The target is the bacterial ATP-dependent Clp protease adaptor ClpS.

Target sequence: MAAVSLHRASSAGRPETIDSSRRDFGWRTILFNCDCHSFQQVAFQLVKAIRCDFQRGLALANVVHLTGSATVFKGSRERCEAVSEVLGAIGLRVTVDQ

Starting minibinder sequence: DFIKKIKKKFRKKLKKRYEKILKKFGLKPDKASDEFIEAAEQYFKSVLERKQEEEGLTEEEAEELMEEFIDEILEIFEEALEQ

This is the structural model for those sequences.
């Protein structure tokens, strides 16, 4: 095991304004169609996961059914993964990507 | 009386606009389309009844609520289809 003290320089070569603008952004949560749940169950779970009103959950569930999948949430990686965890809690098929 | 009128108008208007969007994207209604319309109608009716009881609604306000609900649900639907 080599203790590595490569560099303590943490300045040169980094963009100056990245801290406040480096929010983890552009991630998405994608929900896939399945035969494992009723339409209403999917819509209700979407309400819980993305904290929307029910009409949004219904609209997205219908798109997922018609097209096989849909982006149901966009945001930071952390938030997309939180949404994925709630959706996955009832066995829905979900991915998070950028 | 206008509450009853608005409930009937909601279903007709939602279904007509929903099917128009499906045609735009080359999609056909199926059994889930009927379930979507029914679920949206039942939810809207509950929202409408709750607001009437808690706040009271004029006919104009009920009409606006209906239009806003339909616009929002179908805007979300259409945007998701475009992606």
């Amino acid at each position: 095991m080599a203790a590595v003290s490569l560099h303590r320089a943490s300045s040169a070569g980094r963009p100056e304004t990245i801290d406040s603008s480096r929010r983890d952004f552009g991630w998405r949560t994608i929900l896939f169609n399945c035969d494992c749940h009723s339409f209403q169950q999917v819509a209700f779970q979407l309400v819980k996961a993305i904290r929307c009103d029910f009409q949004r959950g219904l609209a997205l569930a219908n798109v997922v059914h018609l097209t096989g999948s849909a982006t149901v949430f966009k945001g930071s990686r952390e938030r997309c993964e939180a949404v994925s965890e709630v959706l996955g809690a009832i066995g829905l098929r979900v991915t998070v990507d950028q | 009386d206008f509450i009853k009128k608005i409930k009937k108008k909601f279903r007709k208007k939602l279904k007509k606009r929903y099917e128009k969007i499906l045609k735009k994207f080359g999609l056909k209604p199926d059994k889930a389309s009927d379930e979507f319309i029914e679920a949206a109608e039942q939810y809207f009716k509950s929202v409408l009844e709750r607001k009437q009881e808690e706040e009271g609604l004029t006919e104009e306000e009920a009409e606006e609520l209906m239009e806003e609900f339909i616009d929002e649900i179908l805007e979300i639907f259409e945007e998701a289809l475009e992606q």

All structures and binding effects described here are predicted by computation, and none has been measured.

Relative to the starting binder, which serves as the first template, p.Gln83Thr seems to leave predicted complex formation unaffected. The binder's terminal Gln83 only grazes target Thr71 and Lys74, and the shorter threonine makes no lasting contact. Although binder Ala39 gains a contact with target Gln40, little appears to be at stake, and the template is kept.

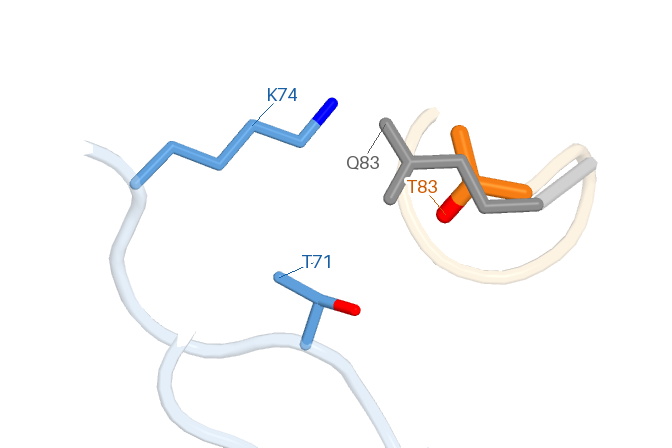
The p.Gln83Thr site with target Thr71 and Lys74, showing the old side chain in gray, the new one in orange and target residues in blue. In every panel, a dashed line is a polar contact in that particular model; the text follows the consensus of the predictions, so the two can differ.

The substitution p.Leu27Glu is expected to impair binding severely. Leu27, in a binder loop, rests against target Leu66, whereas the mutant cannot be placed reliably on the target. A carboxylate is presumably a poor partner for this nonpolar side chain, and the leucine stays.

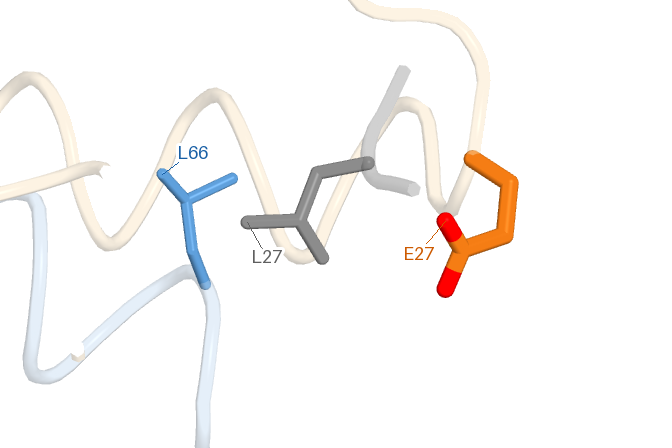
The p.Leu27Glu mutant laid onto the template's pose, with target Leu66.

In helix 3, p.Phe77Met is a predicted gain for binding. The phenylalanine touches target Asn62, Val63 and Leu66, while methionine keeps only Val63 of these. Elsewhere, binder Leu22, Ala32 and Ala39 gain contacts with target Leu66, Phe39 and Gln40, respectively. Exchanging a rigid ring for a flexible nonpolar chain may let the other helices settle against the target. This mutant becomes the template.

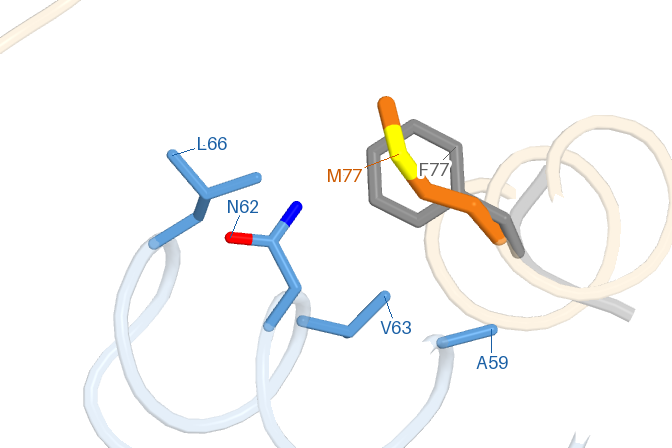
The p.Phe77Met site with target Ala59, Asn62, Val63 and Leu66.

The predicted affinity of p.Ala32Met/p.Met77Arg falls sharply. In the template, Ala32 of helix 2 lies against target Phe39 and His65, and Met77 against target Val63. The mutant yields no dependable model of the complex. A charge beside Val63 is a plausible cause, but added bulk at position 32 cannot be excluded. Neither substitution is kept.

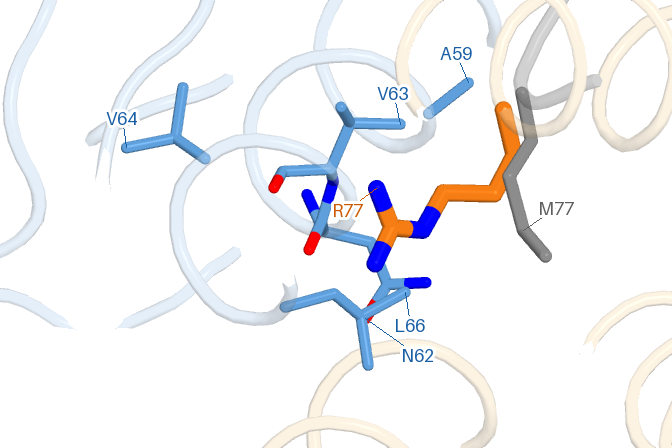
The p.Met77Arg substitution laid onto the template's pose, with target Ala59, Asn62, Val63, Val64 and Leu66.

Compared with the template, p.Gln42Lys/p.Tyr43Phe is predicted neither to favor nor to disfavor complex formation. In helix 2, Lys42 loses the hydrogen bond that glutamine makes to target Gln40, and Phe43 stays on target Phe54 but loses tyrosine's contact with Gln55. These lost contacts appear dispensable, and the template is unchanged.

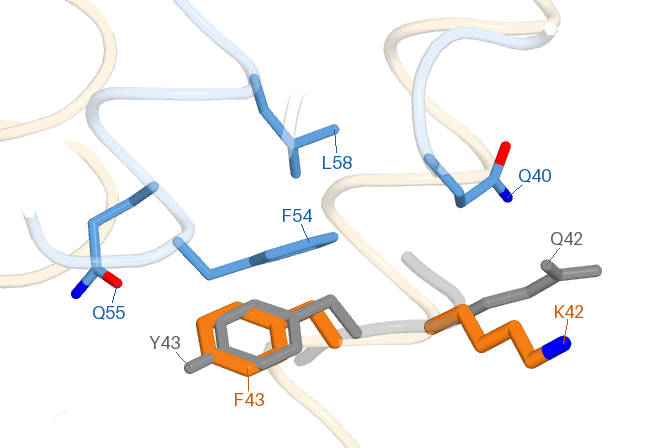
The p.Gln42Lys/p.Tyr43Phe sites with target Gln40, Phe54, Gln55 and Leu58.

Also in helix 2, p.Phe36Leu is expected to make no difference to binding. Leucine meets the same target residues as the ring, Phe39, Leu58 and Asn62, which suggests that an aliphatic side chain can serve in this setting. Binder Met77 shifts from target Val63 to Leu66, and binder Leu81 also leaves Val63. The template retains Phe36.

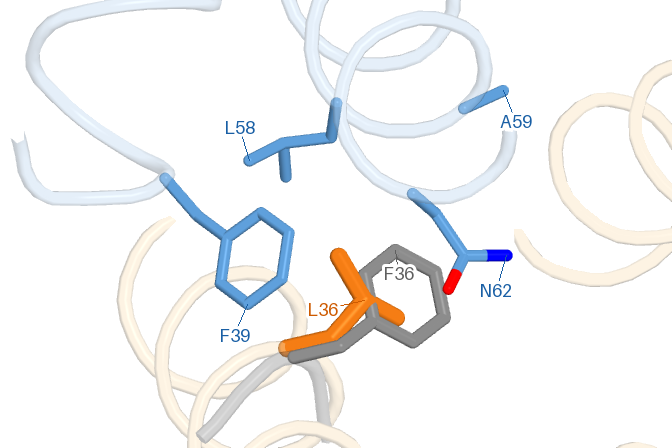
The p.Phe36Leu site with target Phe39, Leu58, Ala59 and Asn62.

The substitution p.Ala32Gln is computed to be binding-neutral. Like alanine, glutamine lies against target Phe39 and His65. The site apparently has room for a longer polar side chain, but the extra length finds no new partner, and the template stands.

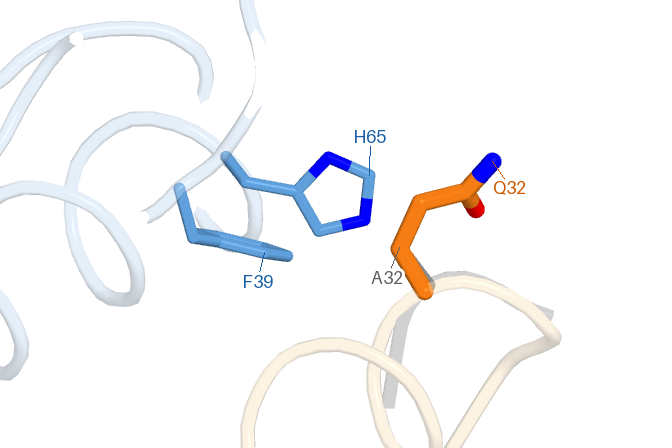
The p.Ala32Gln site with target Phe39 and His65.

The modelled affinity of p.Glu35Gln is maintained. Both side chains lean from helix 2 onto target Phe39, so the contact probably depends on their similar shape more than on charge. Glu35 remains in the template.

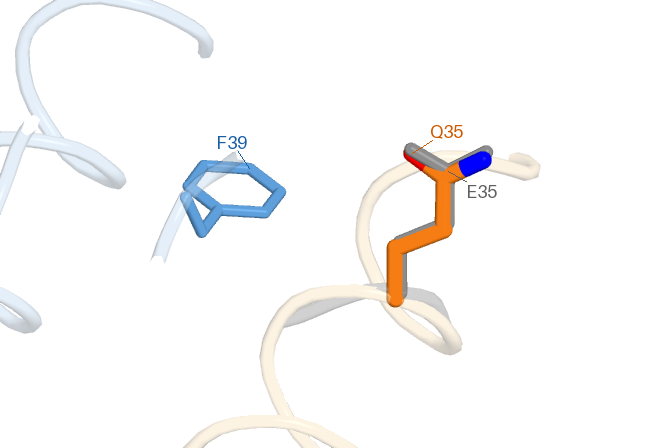
The p.Glu35Gln site with target Phe39.

Relative to the template, p.Ala39Phe seems to leave modelled complex formation much as it is. Binder Ala39, in helix 2, touches target Gln40, and the new ring also reaches target Phe39 and Leu58. Binder Ala32, however, loses its contact with target Phe39, so the ring may merely redistribute the packing. It is not carried forward.

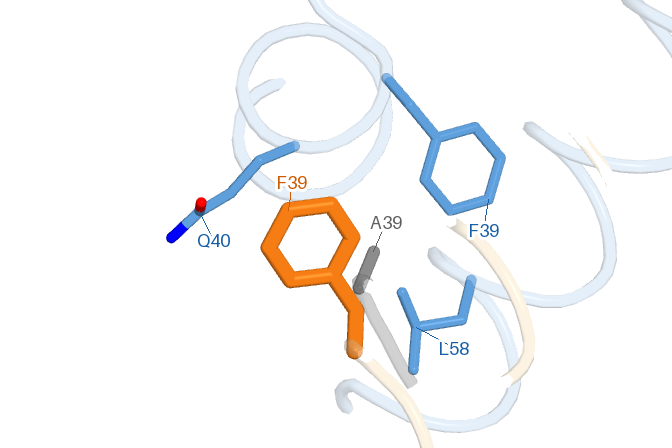
The binder's p.Ala39Phe site with target Phe39, Gln40 and Leu58.

The double substitution p.Tyr18Ser/p.Ala32Gln is predicted to improve binding. Tyr18 of helix 1 touches and hydrogen-bonds to target Asn62, whereas serine has no stable target contact. Gln32 keeps target Phe39 and His65 as neighbors. Binder Met77 replaces Ile73 against target Ala59, and binder Gln83 gains a hydrogen bond to target Thr71. Since p.Ala32Gln alone is neutral on the same template, the benefit likely involves removing the tyrosine, either by itself or together with the glutamine, perhaps by letting the binder reseat. Both substitutions enter the template.

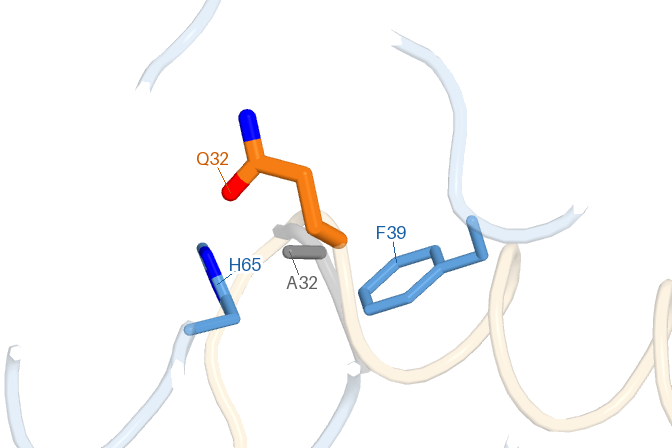
The p.Ala32Gln site in the double mutant, with target Phe39 and His65.

In helix 3, p.Phe69Ile is predicted to be neutral for binding. Phenylalanine rests on target Gln55, which isoleucine scarcely reaches. Binder Tyr43 now contacts and hydrogen-bonds to Gln55, possibly in compensation, while the bond from binder Gln83 to target Thr71 disappears. The template keeps Phe69.

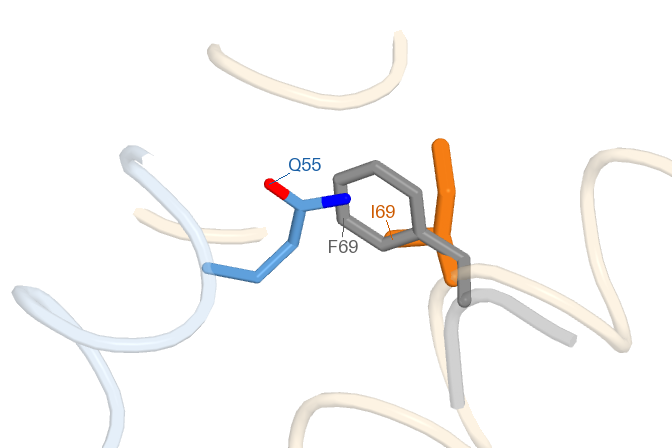
The p.Phe69Ile site with target Gln55.

The expected affinity of p.Leu22Val/p.Phe36Asn decreases. Shortening Leu22 in helix 1 nearly removes its contact with target Leu66. Asn36 still touches target Phe39 and Asn62, but trades packing against Leu58 for a hydrogen bond to that residue's backbone. Binder Gln83 also loses its bond to target Thr71. Both substitutions reduce nonpolar contact, so either could be responsible, and both are dropped.

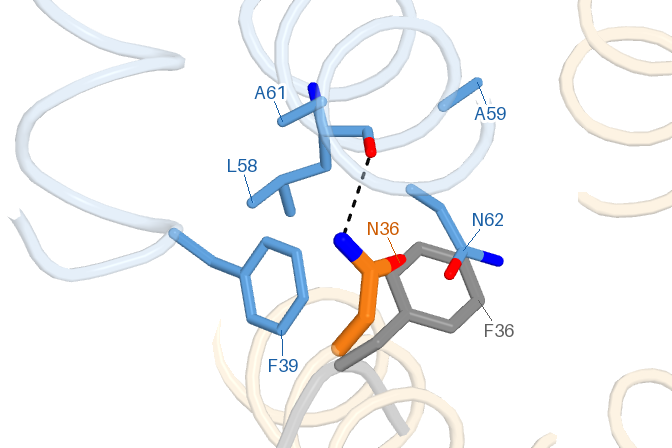
The p.Phe36Asn site with target Phe39, Leu58, Ala59, Ala61 and Asn62.

Against the template, p.Ile73Trp is computed to disfavor complex formation. Ile73 of helix 3 touches target Gln55, while tryptophan also reaches Leu58 and Ala59 and hydrogen-bonds to the Gln55 backbone. Binder Tyr43 and Phe69 gain contacts with Gln55 too. Farther away, binder Asp30 loses its hydrogen bond and packing with target His65, and binder Gln32 leaves His65 for a hydrogen bond to target Asn62. The bulky indole may lever the binder away from His65 at a cost that outweighs the local gains. Ile73 stays.

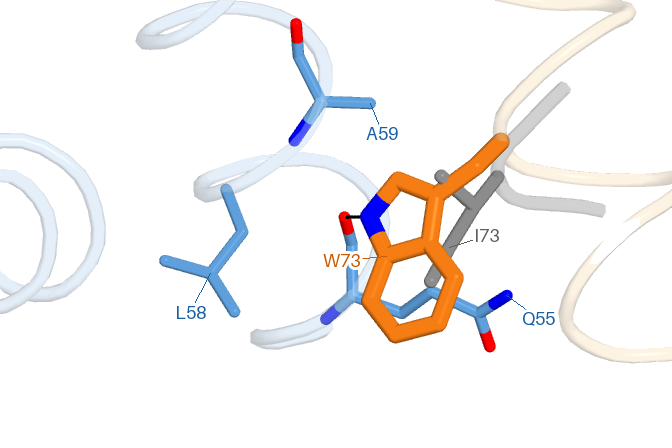
The p.Ile73Trp site with target Gln55, Leu58 and Ala59.

The pair p.Phe36Leu/p.Ile76Val is a large predicted loss for binding. Leu36 retains target Phe39, Leu58 and Asn62, and Val76 in helix 3 retains target Arg56, Ala59 and Leu60. Binder Glu72 gains a salt bridge to target Arg56, while binder Gln83 loses its bond to target Thr71. These contacts do not explain so large an effect. Because p.Phe36Leu was tested alone only on an earlier template, valine cannot be singled out. The mutant is discarded.

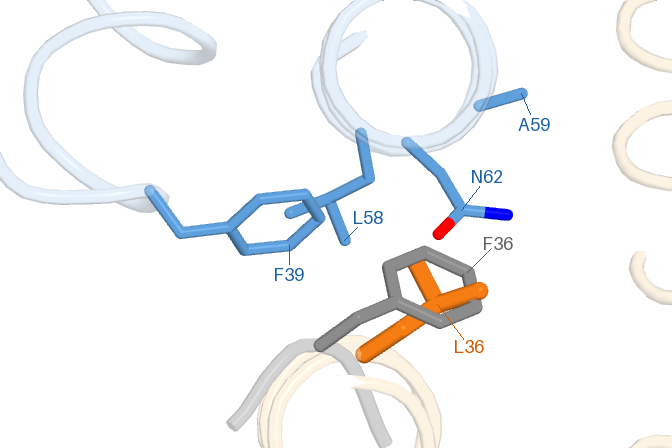
The p.Phe36Leu site in the double mutant, with target Phe39, Leu58, Ala59 and Asn62.

Near the end of helix 3, p.Ala80Asp is expected to weaken binding greatly. Both alanine and aspartate sit against target Val63. The likely penalty is stripping water from a carboxylate next to a nonpolar side chain that offers nothing in return. Ala80 is retained.

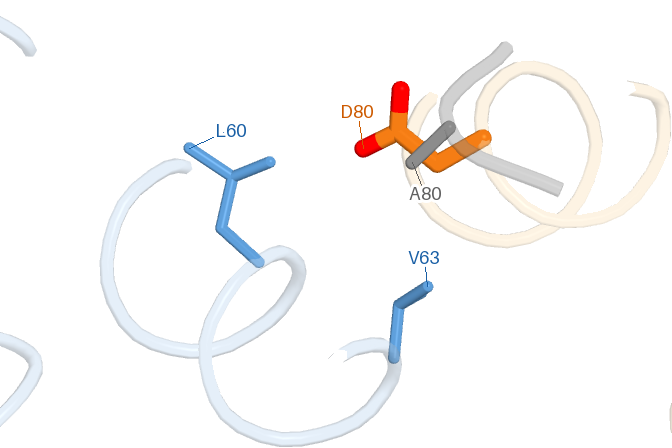
The p.Ala80Asp site with target Leu60 and Val63.

The computed affinity of p.Phe36Tyr drops steeply. Tyrosine meets target Phe39, Leu58 and Asn62 just as phenylalanine does, so the contacts offer no explanation. The added hydroxyl may be crowded or poorly solvated at this largely nonpolar site. The template is unchanged.

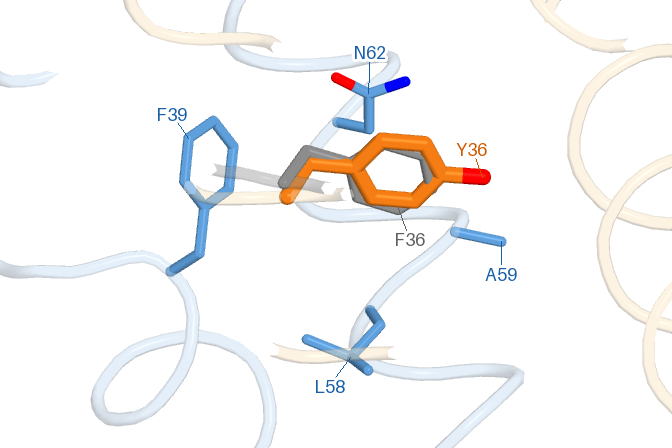
The p.Phe36Tyr site with target Phe39, Leu58, Ala59 and Asn62.

Relative to the template, p.Ala80Pro is predicted to disfavor complex formation strongly. Proline still touches target Val63, but binder Met77, Leu81 and Gln83 lose their respective interactions with target Ala59, Val63 and Thr71. Lacking an amide hydrogen, proline probably distorts the end of helix 3. New contacts from binder Phe36 to target Ala59 and from binder Tyr43 to target Gln55 apparently cannot compensate, and alanine stays.

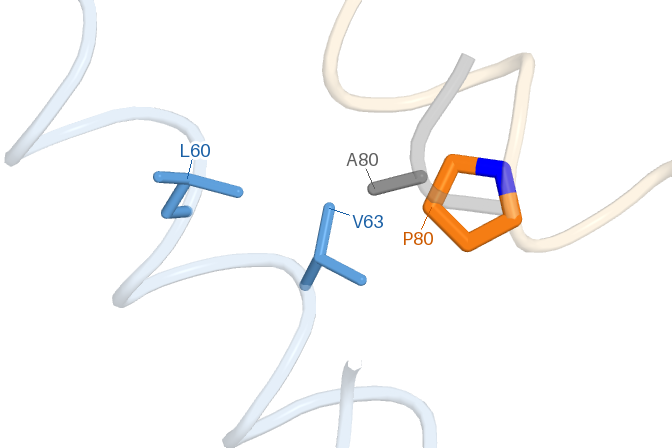
The p.Ala80Pro site with target Leu60 and Val63.

The substitution p.Ile76Thr is expected to improve binding. Threonine preserves isoleucine's contacts with target Arg56, Ala59 and Leu60 and adds a hydrogen bond to Arg56, which binder Glu72 now also touches. A side chain bearing both a methyl and a hydroxyl seems suited to this boundary between nonpolar and charged surface. The similarly sized valine, tried earlier in a pair, has no such hydroxyl. This mutant becomes the template.

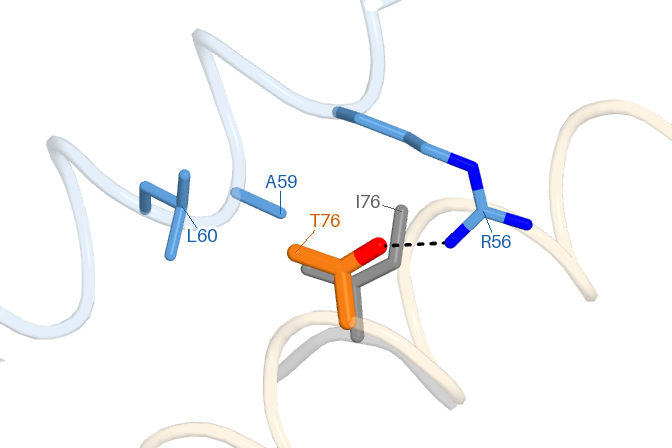
The p.Ile76Thr site with target Arg56, Ala59 and Leu60.

The best design overall is p.Tyr18Ser/p.Ala32Gln/p.Ile76Thr/p.Phe77Met. It is predicted to bind far better than the starting binder, and its interface is modelled with confidence.

Final sequence: DFIKKIKKKFRKKLKKRSEKILKKFGLKPDKQSDEFIEAAEQYFKSVLERKQEEEGLTEEEAEELMEEFIDEILETMEEALEQ

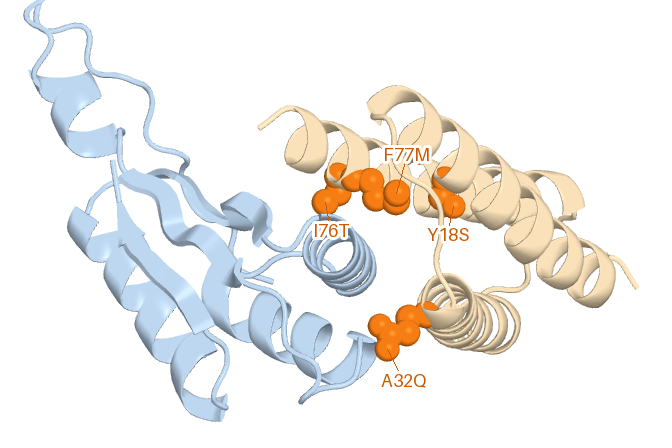
The whole final complex, with the target in pale blue, the binder in pale orange and the side chains that differ from the start as orange spheres.

The predictions favor a binder that covers the nonpolar side chains of the ClpS helix running from Phe54 to Thr67, together with nearby target Phe39. At binder position 36 they favor phenylalanine, against target Phe39, Leu58 and Asn62, with leucine tolerated only as a single change on an earlier template. Around target Val63, they favor flexible Met77 and small, helix-compatible Ala80, accompanied by Leu81. Binder Leu22 and Leu27 cover target Leu66 and Thr67 in the final model and appear best left as leucines.

Polar side chains are favored at the borders of this patch. Binder Asp30 and Gln32 hydrogen-bond to target His65, while target Arg56 takes a hydrogen bond from binder Thr76 and a salt bridge from binder Glu75. Serine is preferred to tyrosine at binder position 18, at least alongside Gln32, and binder positions 35, 39, 42, 43, 69 and 83 tolerate the substitutions tried. The predictions argue against a carboxylate at binder position 27 or 80, proline at 80, tyrosine at 36 and tryptophan at 73. With less certainty, because they appear only in double mutants, they also disfavor arginine at 77, methionine at 32, asparagine at 36 and valine at 22 or 76.